Target, the phosphatase tensin-type domain of the probable phosphatidylinositol 3,4,5-trisphosphate 3-phosphatase TEP1 from Saccharomyces cerevisiae: KTKNDIGLRLDISYILVNLIVCSYPVNTYPKLLYRNSLDDLILFLTVYHGKGNFRIFNFRGEKEDSDYKDNDLIGIAAKFESKDFEIQELRSTLINDGKIPISPIDLETRTLVEEETNNVICERIGWLDHFPPPFELLEEIVDGIENYLSVSKNRVAVLHCRMGKGRSGMITVAYLMKYLQCPLGEARLIFMQARFKYGMTNGVTIPSQLRYLRYHEFFITHE

Starting minibinder, 94 residues: GDYEKEEKMWDFLEIAMEKVDKLMKKKGLTPKQREKGFLRLIAIMDDFLEGSILDVKLLFKVMKKELKDYMKGYGAKKETEKIFDETLEKVLNN

Modelled complex:
């Protein structure tokens, strides 16, 4: 985890300006000491990208008592709605300091963003660790991310599984291949360089996940 | 590769810290005392992730020693060692 401009330590990586990959967030002790704090993640997204401008795509299929629930997200959203003034002051400071870019759309669409506060914050699309999803689900996830992002330049997609490296990496690579038209090898390299400290790890390395990415490549080039 | 080493570290931490937290509660440690013990392990984890400790077996040995030394003051040195040894066996055999 690294400390950002507002003092939050998070294990997150921007693959694209609108595509974030992270390790799974938690809201229970003692995991809070070493995993991403769910509260901190939502605060970060709210300050840097704005209320209503982010969606979490949760790829964890394994269930644990410590896993966050939809009610946890609702509670955090309600907490930050009651602190909206403080959050907007912090966001304004970061904009003035050049830490986040100002978009003309942000200035003109302020009212519209508030009207979208009831949008789905998290999509739970989990499957078993170290395996690919069913192929139709892979394509649905990739298209779903683009459908969400295409509505507004201000939107960000936040992908996580357990460590934000295997399952999330597979989906990231598939998205880059389809919607940025990156060849498989190049997409794997982009993800590896953005998410891994030294570029010495292999990024997406599980054979069945790589095989499904080759199927994806064939599918998108022979539509 | 480094991803597999990190995965094993997370597996170990997830299991061991849950069990140690239960032991700390059983021994009557306050939330502050429990946090202090875990922060020692977090510092070692940070060294591993920064590349200072590249050997997963060394990582686990250092963590075990550090927490055993801390828990000795609460009469739980042996229980802590048992938790670490059992958790390490489980992680390495998965």
């Amino acid at each position: 985890k690294t400390k950002n401009d507002i003092g939050l330590r998070l294990d997150i990586s921007y693959i694209l300006v609108n595509l974030i990959v992270c390790s799974y967030p938690v809201n229970t002790y003692p995991k809070l000491l070493y995993r991403n704090s769910l509260d901190d993640l939502i605060l970060f997204l709210t300050v840097y990208h704005g209320k209503g401008n982010f969606r979490i795509f949760n790829f964890r299929g394994e269930k644990e008592d410590s896993d966050y629930k939809d009610n946890d997200l609702i509670g955090i959203a309600a907490k930050f709605e009651s602190k909206d003034f403080e959050i907007q002051e912090l966001r304004s400071t970061l904009i003035n300091d050049g830490k986040i870019p100002i978009s003309p759309i942000d200035l003109e669409t302020r009212t519209l963003v508030e009207e979208e506060t009831n949008n789905v914050i998290c999509e739970r699309i989990g499957w078993l660790d170290h395996f690919p999803p069913p192929f139709e689900l892979l394509e649905e996830i990739v298209d779903g991310i683009e459908n969400y992002l295409s509505v507004s330049k201000n939107r960000v997609a936040v992908l996580h599984c357990r460590m934000g490296k295997g399952r999330s990496g597979m989906i990231t690579v598939a998205y880059l291949m389809k919607y940025l038209q990156c060849p498989l090898g190049e997409a794997r390299l982009i993800f590896m360089q953005a998410r891994f400290k030294y570029g010495m790890t292999n990024g997406v390395t599980i054979p069945s996940q790589l095989r499904y990415l080759r199927y994806h490549e064939f599918f998108i080039t022979h539509e | 590769g480094d991803y597999e080493k990190e995965e094993k570290m997370w597996d170990f931490l997830e299991i061991a810290m849950e069990k140690v937290d239960k032991l700390m509660k059983k021994k009557g440690l306050t939330p502050k005392q429990r946090e202090k013990g875990f922060l020692r392990l977090i510092a070692i984890m940070d060294d591993f992730l920064e590349g200072s400790i590249l050997d997963v077996k060394l990582l686990f040995k250092v963590m075990k020693k550090e927490l055993k030394d801390y828990m000795k003051g609460y009469g739980a040195k042996k229980e802590t060692e048992k938790i670490f040894d059992e958790t390490l066996e489980k992680v390495l055999n998965n």

The target site has a helical part, including Pro30, Lys31, Leu33 and Tyr34. Its loops supply positive charges (Arg35, Arg162, Lys165, Lys197), along with Tyr29, Asp129, His130, Met163 and others.

Every binding outcome here is predicted from a modeled complex; neither structures nor outcomes are measured. Each design makes one substitution in the best binder so far, called the reference.

## Design 1: Phe38→Leu

Problem: Will Phe38→Leu, in helix 2, let the binder engage the target more strongly?

Solution: No, less strongly, by prediction. Neither version is placed reliably on the target, so contacts cannot tell us why.

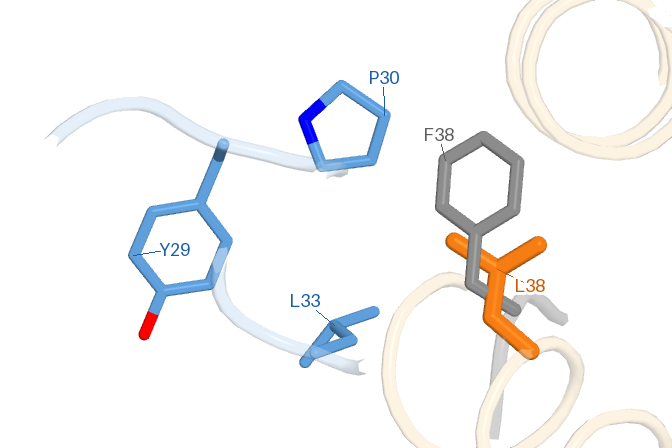
Phe38→Leu, with the old side chain gray, the new one orange, and target Tyr29, Pro30 and Leu33 blue. The close-ups each come from a single predicted structure, whose polar contacts are dashed; the text follows the consensus of the predictions, so the two can differ.

## Design 2: Glu35→Phe

Problem: Is binding preserved with Glu35→Phe, also in helix 2?

Solution: No, predicted binding is reduced. An aromatic ring replaces a charge, but both poses are too uncertain to interpret.

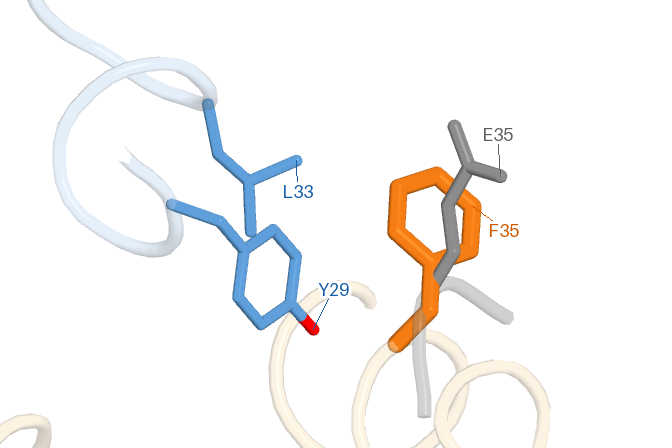
Glu35→Phe with target Tyr29 and Leu33.

## Design 3: Glu50→Ser

Problem: What would you expect Glu50→Ser, late in helix 2, to do to binding, if anything?

Solution: Probably weaken it, says the prediction. Again, no dependable pose supplies a reason.

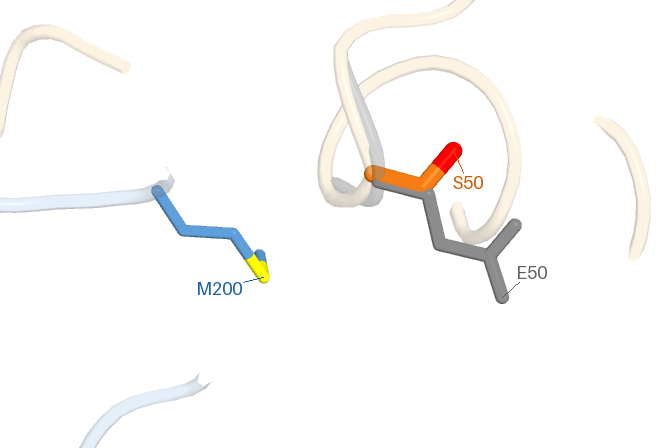
Glu50→Ser with target Met200, the old binder overlaid on the new pose.

## Design 4: Asp11→Glu

Problem: In what direction, if any, would Asp11→Glu in helix 1 move binding?

Solution: Downward, as computed. The charge stays and the side chain lengthens, but its partners are uncertain. The starting binder remains the reference.

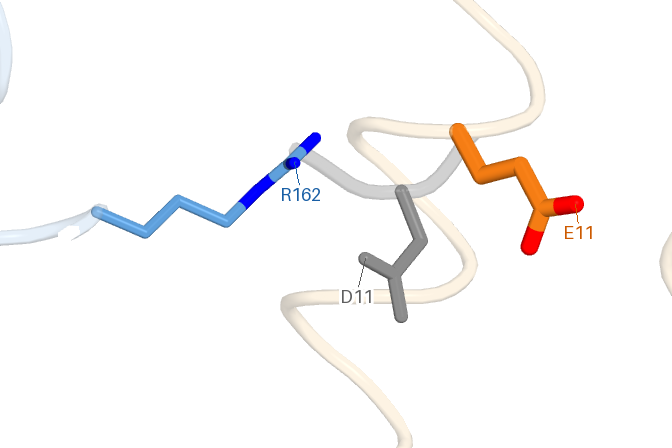
Asp11→Glu with target Arg162.

## Design 5: Ser52→Gly

Problem: True or false: Ser52→Gly, in a binder loop, changes binding very little?

Solution: False; predicted binding improves. The binder now has a credible pose, in which Gly52 only grazes target Tyr198. Glycine's backbone freedom may help the chain turn after helix 2. This becomes the reference.

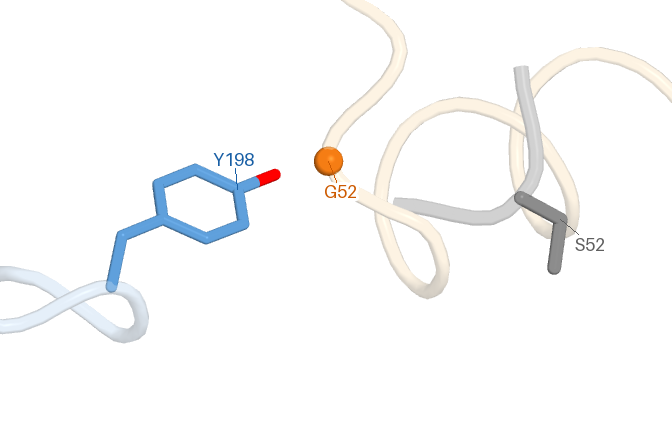
Ser52→Gly with target Tyr198, the old binder overlaid on the new pose.

## Design 6: Gly51→Lys

Problem: Will Gly51→Lys, at the end of helix 2, make the binder hold on more strongly?

Solution: Yes, more strongly in the model. Neither residue keeps a contact with the target, so the benefit may be indirect: lysine generally suits a helix better than glycine. Lys51 joins Gly52 in the reference.

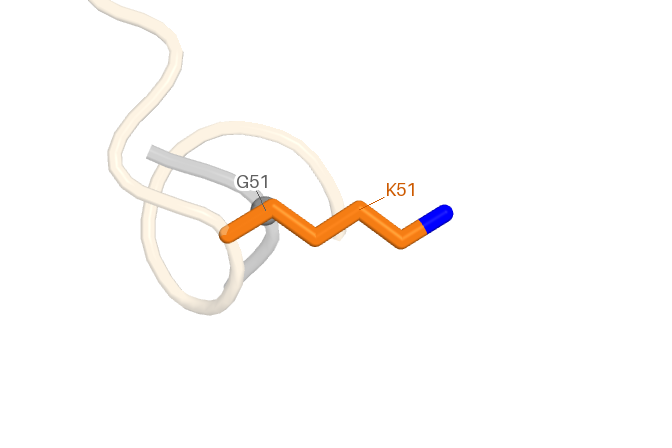
Gly51→Lys, with no target residue near enough to draw.

## Design 7: Glu7→Arg

Problem: Does binding survive the charge reversal Glu7→Arg in helix 1?

Solution: Yes, predicted binding is essentially preserved. Both residues hydrogen-bond to target His130. Arginine turns an unfavorable charge pairing with target Asp129 into a salt bridge, but approaches the target's positive Arg162 and Arg167. These effects may cancel, and Glu7 stays.

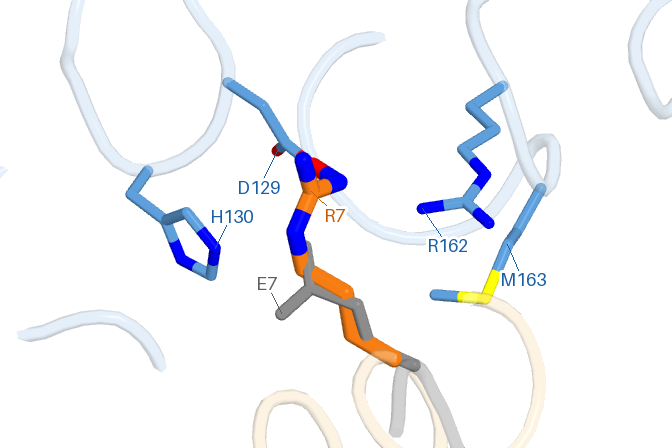
Glu7→Arg with target Asp129, His130, Arg162 and Met163.

## Design 8: Leu13→Phe

Problem: What, if anything, should Leu13→Phe in helix 1 do to binding strength?

Solution: Probably nothing, as modeled. Both side chains rest against target Tyr34, and the ring apparently offers no advantage. The reference keeps leucine.

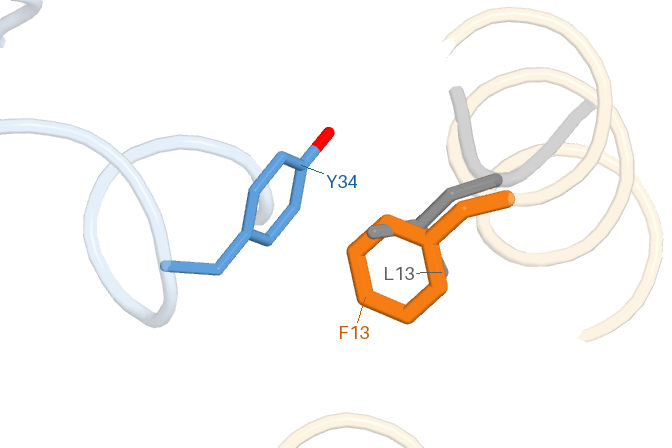
Leu13→Phe with target Tyr34.

## Design 9: Asp2→Thr

Problem: Which way, if either, would Asp2→Thr at the start of helix 1 move binding?

Solution: Neither; the prediction stays put. Aspartate brushes target Met200 and Thr201, whereas threonine hydrogen-bonds to target Asn202. Binder Tyr3 meanwhile loses contact with target Lys165 and Gly166, perhaps offsetting that gain. Asp2 remains.

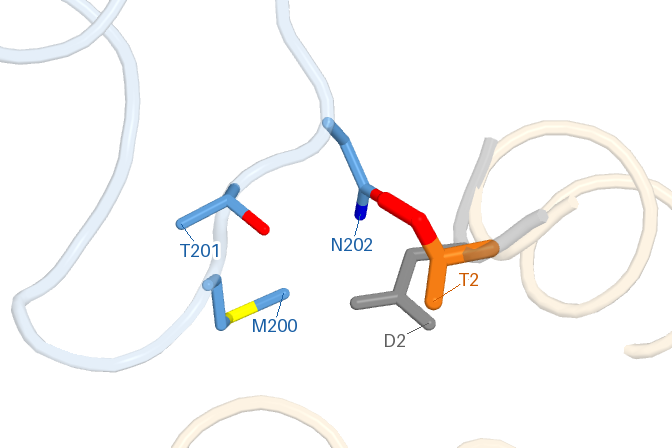
Asp2→Thr with target Met200, Thr201 and Asn202.

## Design 10: Leu13→Val

Problem: True or false: compared with the reference, Leu13→Val hardly changes binding?

Solution: False; predicted binding deteriorates. Leucine reaches target Tyr34, while valine has no lasting target contact. Since phenylalanine is tolerated, this position seems to need a hydrophobic side chain of sufficient length.

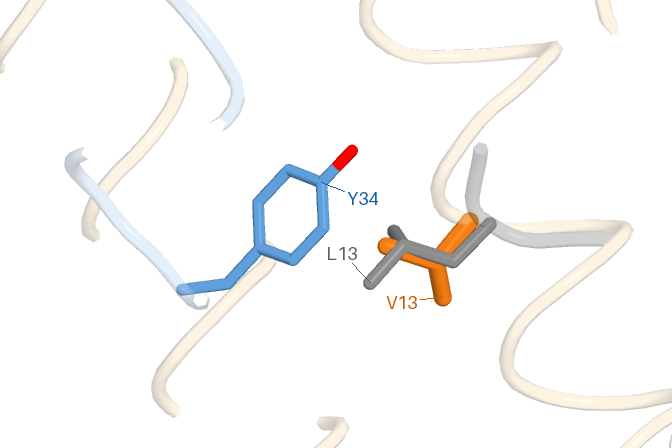
Leu13→Val with target Tyr34.

## Design 11: Glu50→Ala

Problem: Will Glu50→Ala let the binder engage more strongly?

Solution: No, about as strongly, by computation. Glutamate only skims target Tyr198, and alanine makes a backbone hydrogen bond to target Lys197. The acidic side chain appears dispensable in this reference, which stays unchanged.

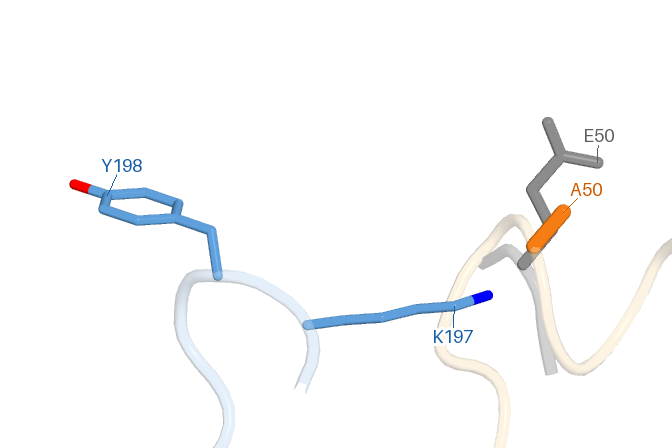
Glu50→Ala with target Lys197 and Tyr198.

## Design 12: Glu7→Tyr

Problem: Is binding preserved in the Glu7→Tyr variant?

Solution: No, it is predicted to fall. Tyrosine trades glutamate's hydrogen bond to target His130 for bonds to target Asp129 and Arg162, and packs more widely. Binder Met17 loses touch with target Pro30, but the contacts do not clearly explain the decline. Glu7 stays.

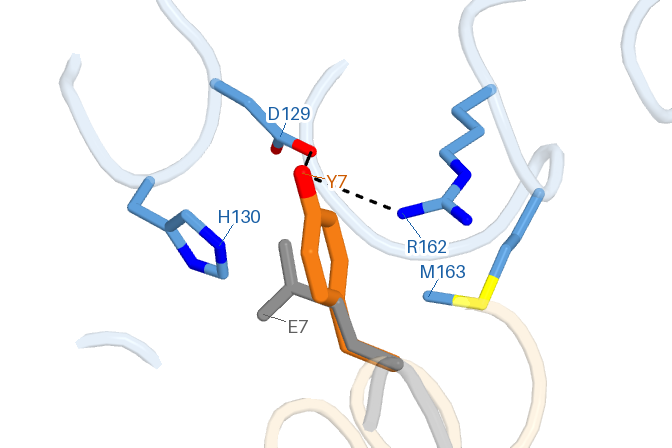
Glu7→Tyr with target Asp129, His130, Arg162 and Met163.

## Design 13: Trp10→Glu

Problem: What effect on binding, if any, would you expect from Trp10→Glu in helix 1?

Solution: Probably a weakening, according to the model. Tryptophan lies against target Tyr34, Arg35 and Met163. Glutamate forms a salt bridge with Arg35 but keeps only the Met163 packing, and binder Tyr3 and Glu7 stop packing against target His130. A charge pair seemingly cannot replace the broad ring, so Trp10 stays.

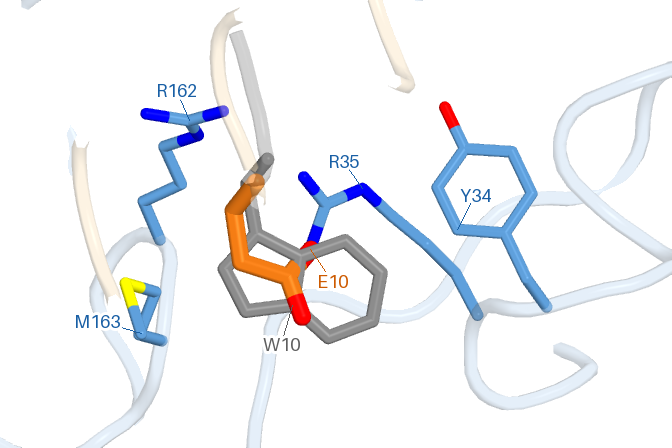
Trp10→Glu with target Tyr34, Arg35, Arg162 and Met163.

## Design 14: Glu14→Asp

Problem: In what direction, if any, does Glu14→Asp in helix 1 shift binding?

Solution: Upward, by a large predicted margin. Both acids form salt bridges with target Arg35 and Arg162. Aspartate, one carbon shorter, also packs against target Lys31, exchanges packing for a hydrogen bond at target Tyr34, and no longer sits near the target's negative Glu64. It probably places the same charge more favorably. Asp14 enters the reference.

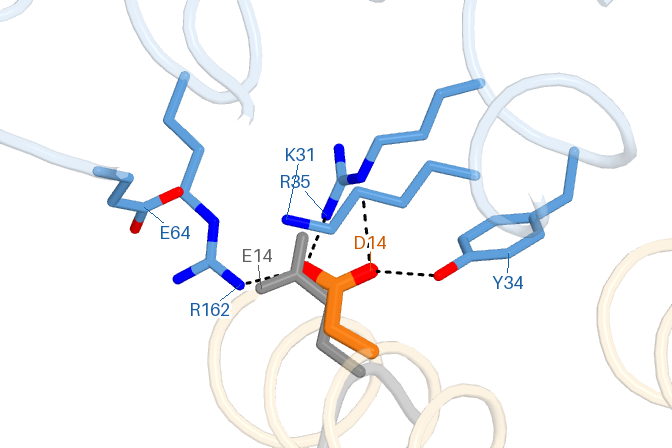
Glu14→Asp with target Lys31, Tyr34, Arg35, Glu64 and Arg162.

## Design 15: Phe38→Leu

Problem: True or false: made in the current reference, Phe38→Leu changes binding very little?

Solution: False; modeled binding improves. Phenylalanine touches target Pro30 and Leu33, while leucine touches Tyr29 and Leu33. Binder Glu18, Asp21 and Glu35 gain contacts with target Pro30, Tyr29 and Leu33, respectively, suggesting that both helices settle closer. The same substitution hurts in the starting binder, so its value apparently depends on the surrounding sequence. Leu38 is carried forward.

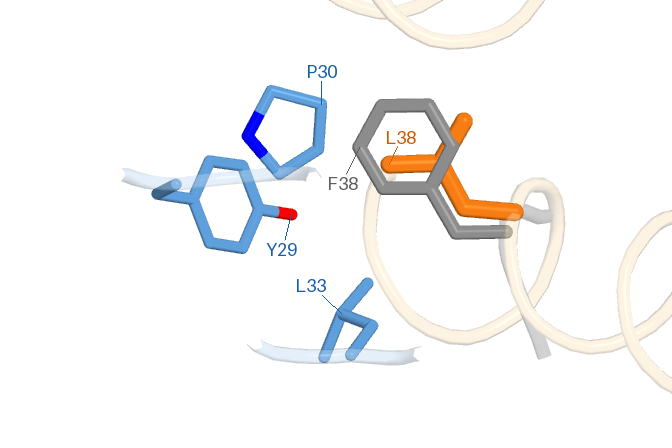
Phe38→Leu with target Tyr29, Pro30 and Leu33.

## Design 16: Asp21→Phe

Problem: Will Asp21→Phe in helix 1 give a stronger grip on the target?

Solution: No, a weaker one is predicted. Phenylalanine keeps aspartate's contact with target Tyr29 and adds target Pro30, but binder Leu38 loses its own contact with Tyr29. The two side chains may compete for that surface. Asp21 remains.

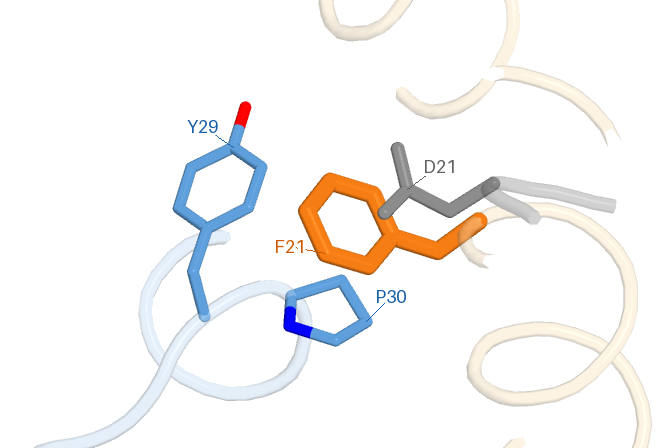
Asp21→Phe with target Tyr29 and Pro30.

## Design 17: Glu6→Gln

Problem: Is binding maintained with Glu6→Gln in helix 1?

Solution: No, computed binding is reduced. Glutamate leans on target Met163 and forms a salt bridge with target Lys165, whereas glutamine offers only a hydrogen bond to that lysine. Their sizes are similar, so the charge likely matters. Glu6 stays.

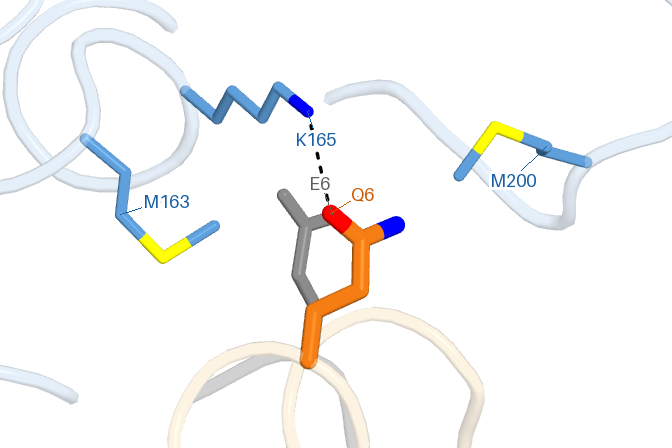
Glu6→Gln with target Met163, Lys165 and Met200.

## Design 18: Met17→Ala

Problem: What do you expect Met17→Ala in helix 1 to do to binding, if anything?

Solution: Probably nothing, the prediction suggests. Methionine contacts target Pro30 and Tyr34, and alanine retains only Tyr34, so the extra reach seems to contribute little. The reference keeps Met17.

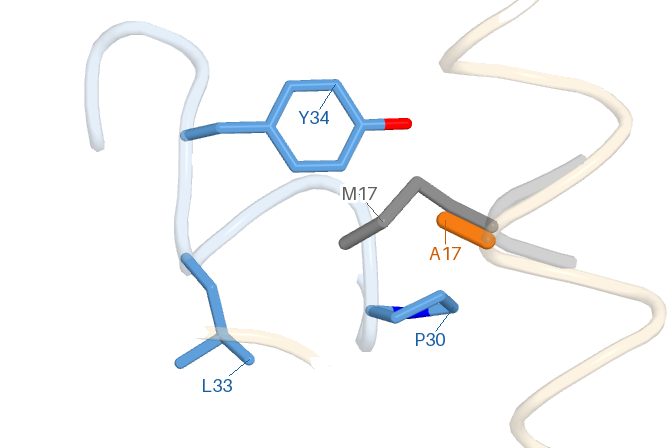
Met17→Ala with target Pro30, Leu33 and Tyr34.

## Design 19: Glu50→Asp

Problem: Which way, if at all, would Glu50→Asp move binding?

Solution: In no direction; predicted binding holds steady. In this reference, glutamate forms a salt bridge with target Lys197, while the shorter aspartate has no consistent partner. That bridge appears to add little, and Glu50 remains.

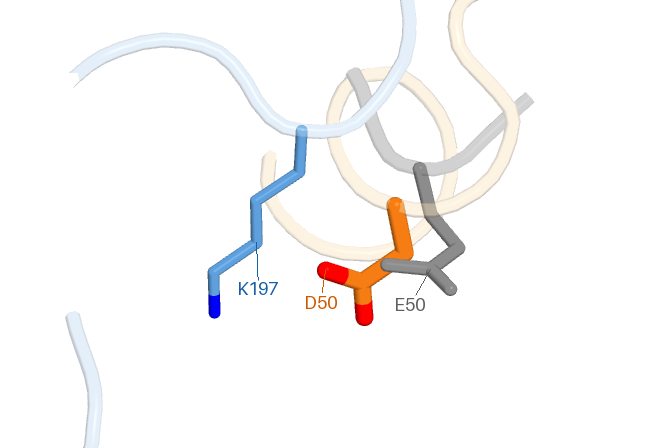
Glu50→Asp with target Lys197.

## What the target wants

The best design combines Glu14→Asp + Phe38→Leu + Gly51→Lys + Ser52→Gly. Its interface is modeled with confidence, and its predicted binding is far better than the starting binder's.

Its sequence: GDYEKEEKMWDFLDIAMEKVDKLMKKKGLTPKQREKGLLRLIAIMDDFLEKGILDVKLLFKVMKKELKDYMKGYGAKKETEKIFDETLEKVLNN

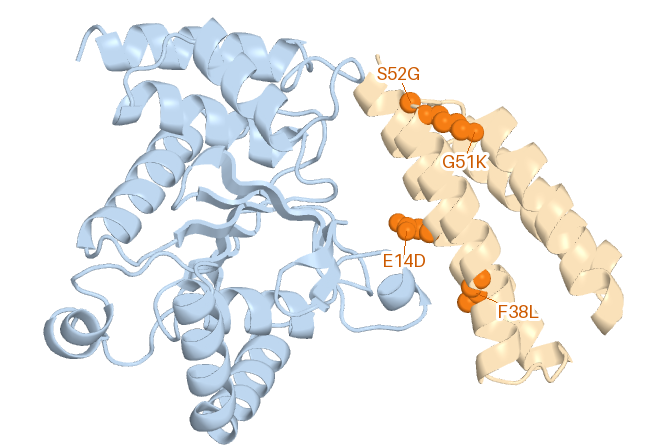
The final complex, with the target pale blue, the binder pale orange and the side chains that differ from the start as orange spheres.

The predictions favor an interface carried mainly by binder helix 1, with acids facing the target's positive residues. Binder position 14 does best with a short aspartate meeting target Arg35, Arg162 and Tyr34. Binder Asp11 also pairs with target Arg162, and binder Glu6 with target Lys165.

Among these charges, they favor the binder's broad Trp10 against target Tyr34 and Met163, and leucine or phenylalanine at position 13. Binder Tyr3 hydrogen-bonds to target Asp129 and packs widely, though no substitution tests it. On helix 2, Leu38 suits target Tyr29 and Leu33 once the other retained substitutions are present, while binder Lys51 and Gly52 seem to help through backbone shape.

The predictions tolerate some change at binder positions 2, 7, 17 and, in the later references, 50. They argue against shortening Leu13 to valine, replacing Trp10 with an acid, neutralizing Glu6, lengthening Asp14, or introducing tyrosine at 7 or phenylalanine at 21, even though those rings add contacts.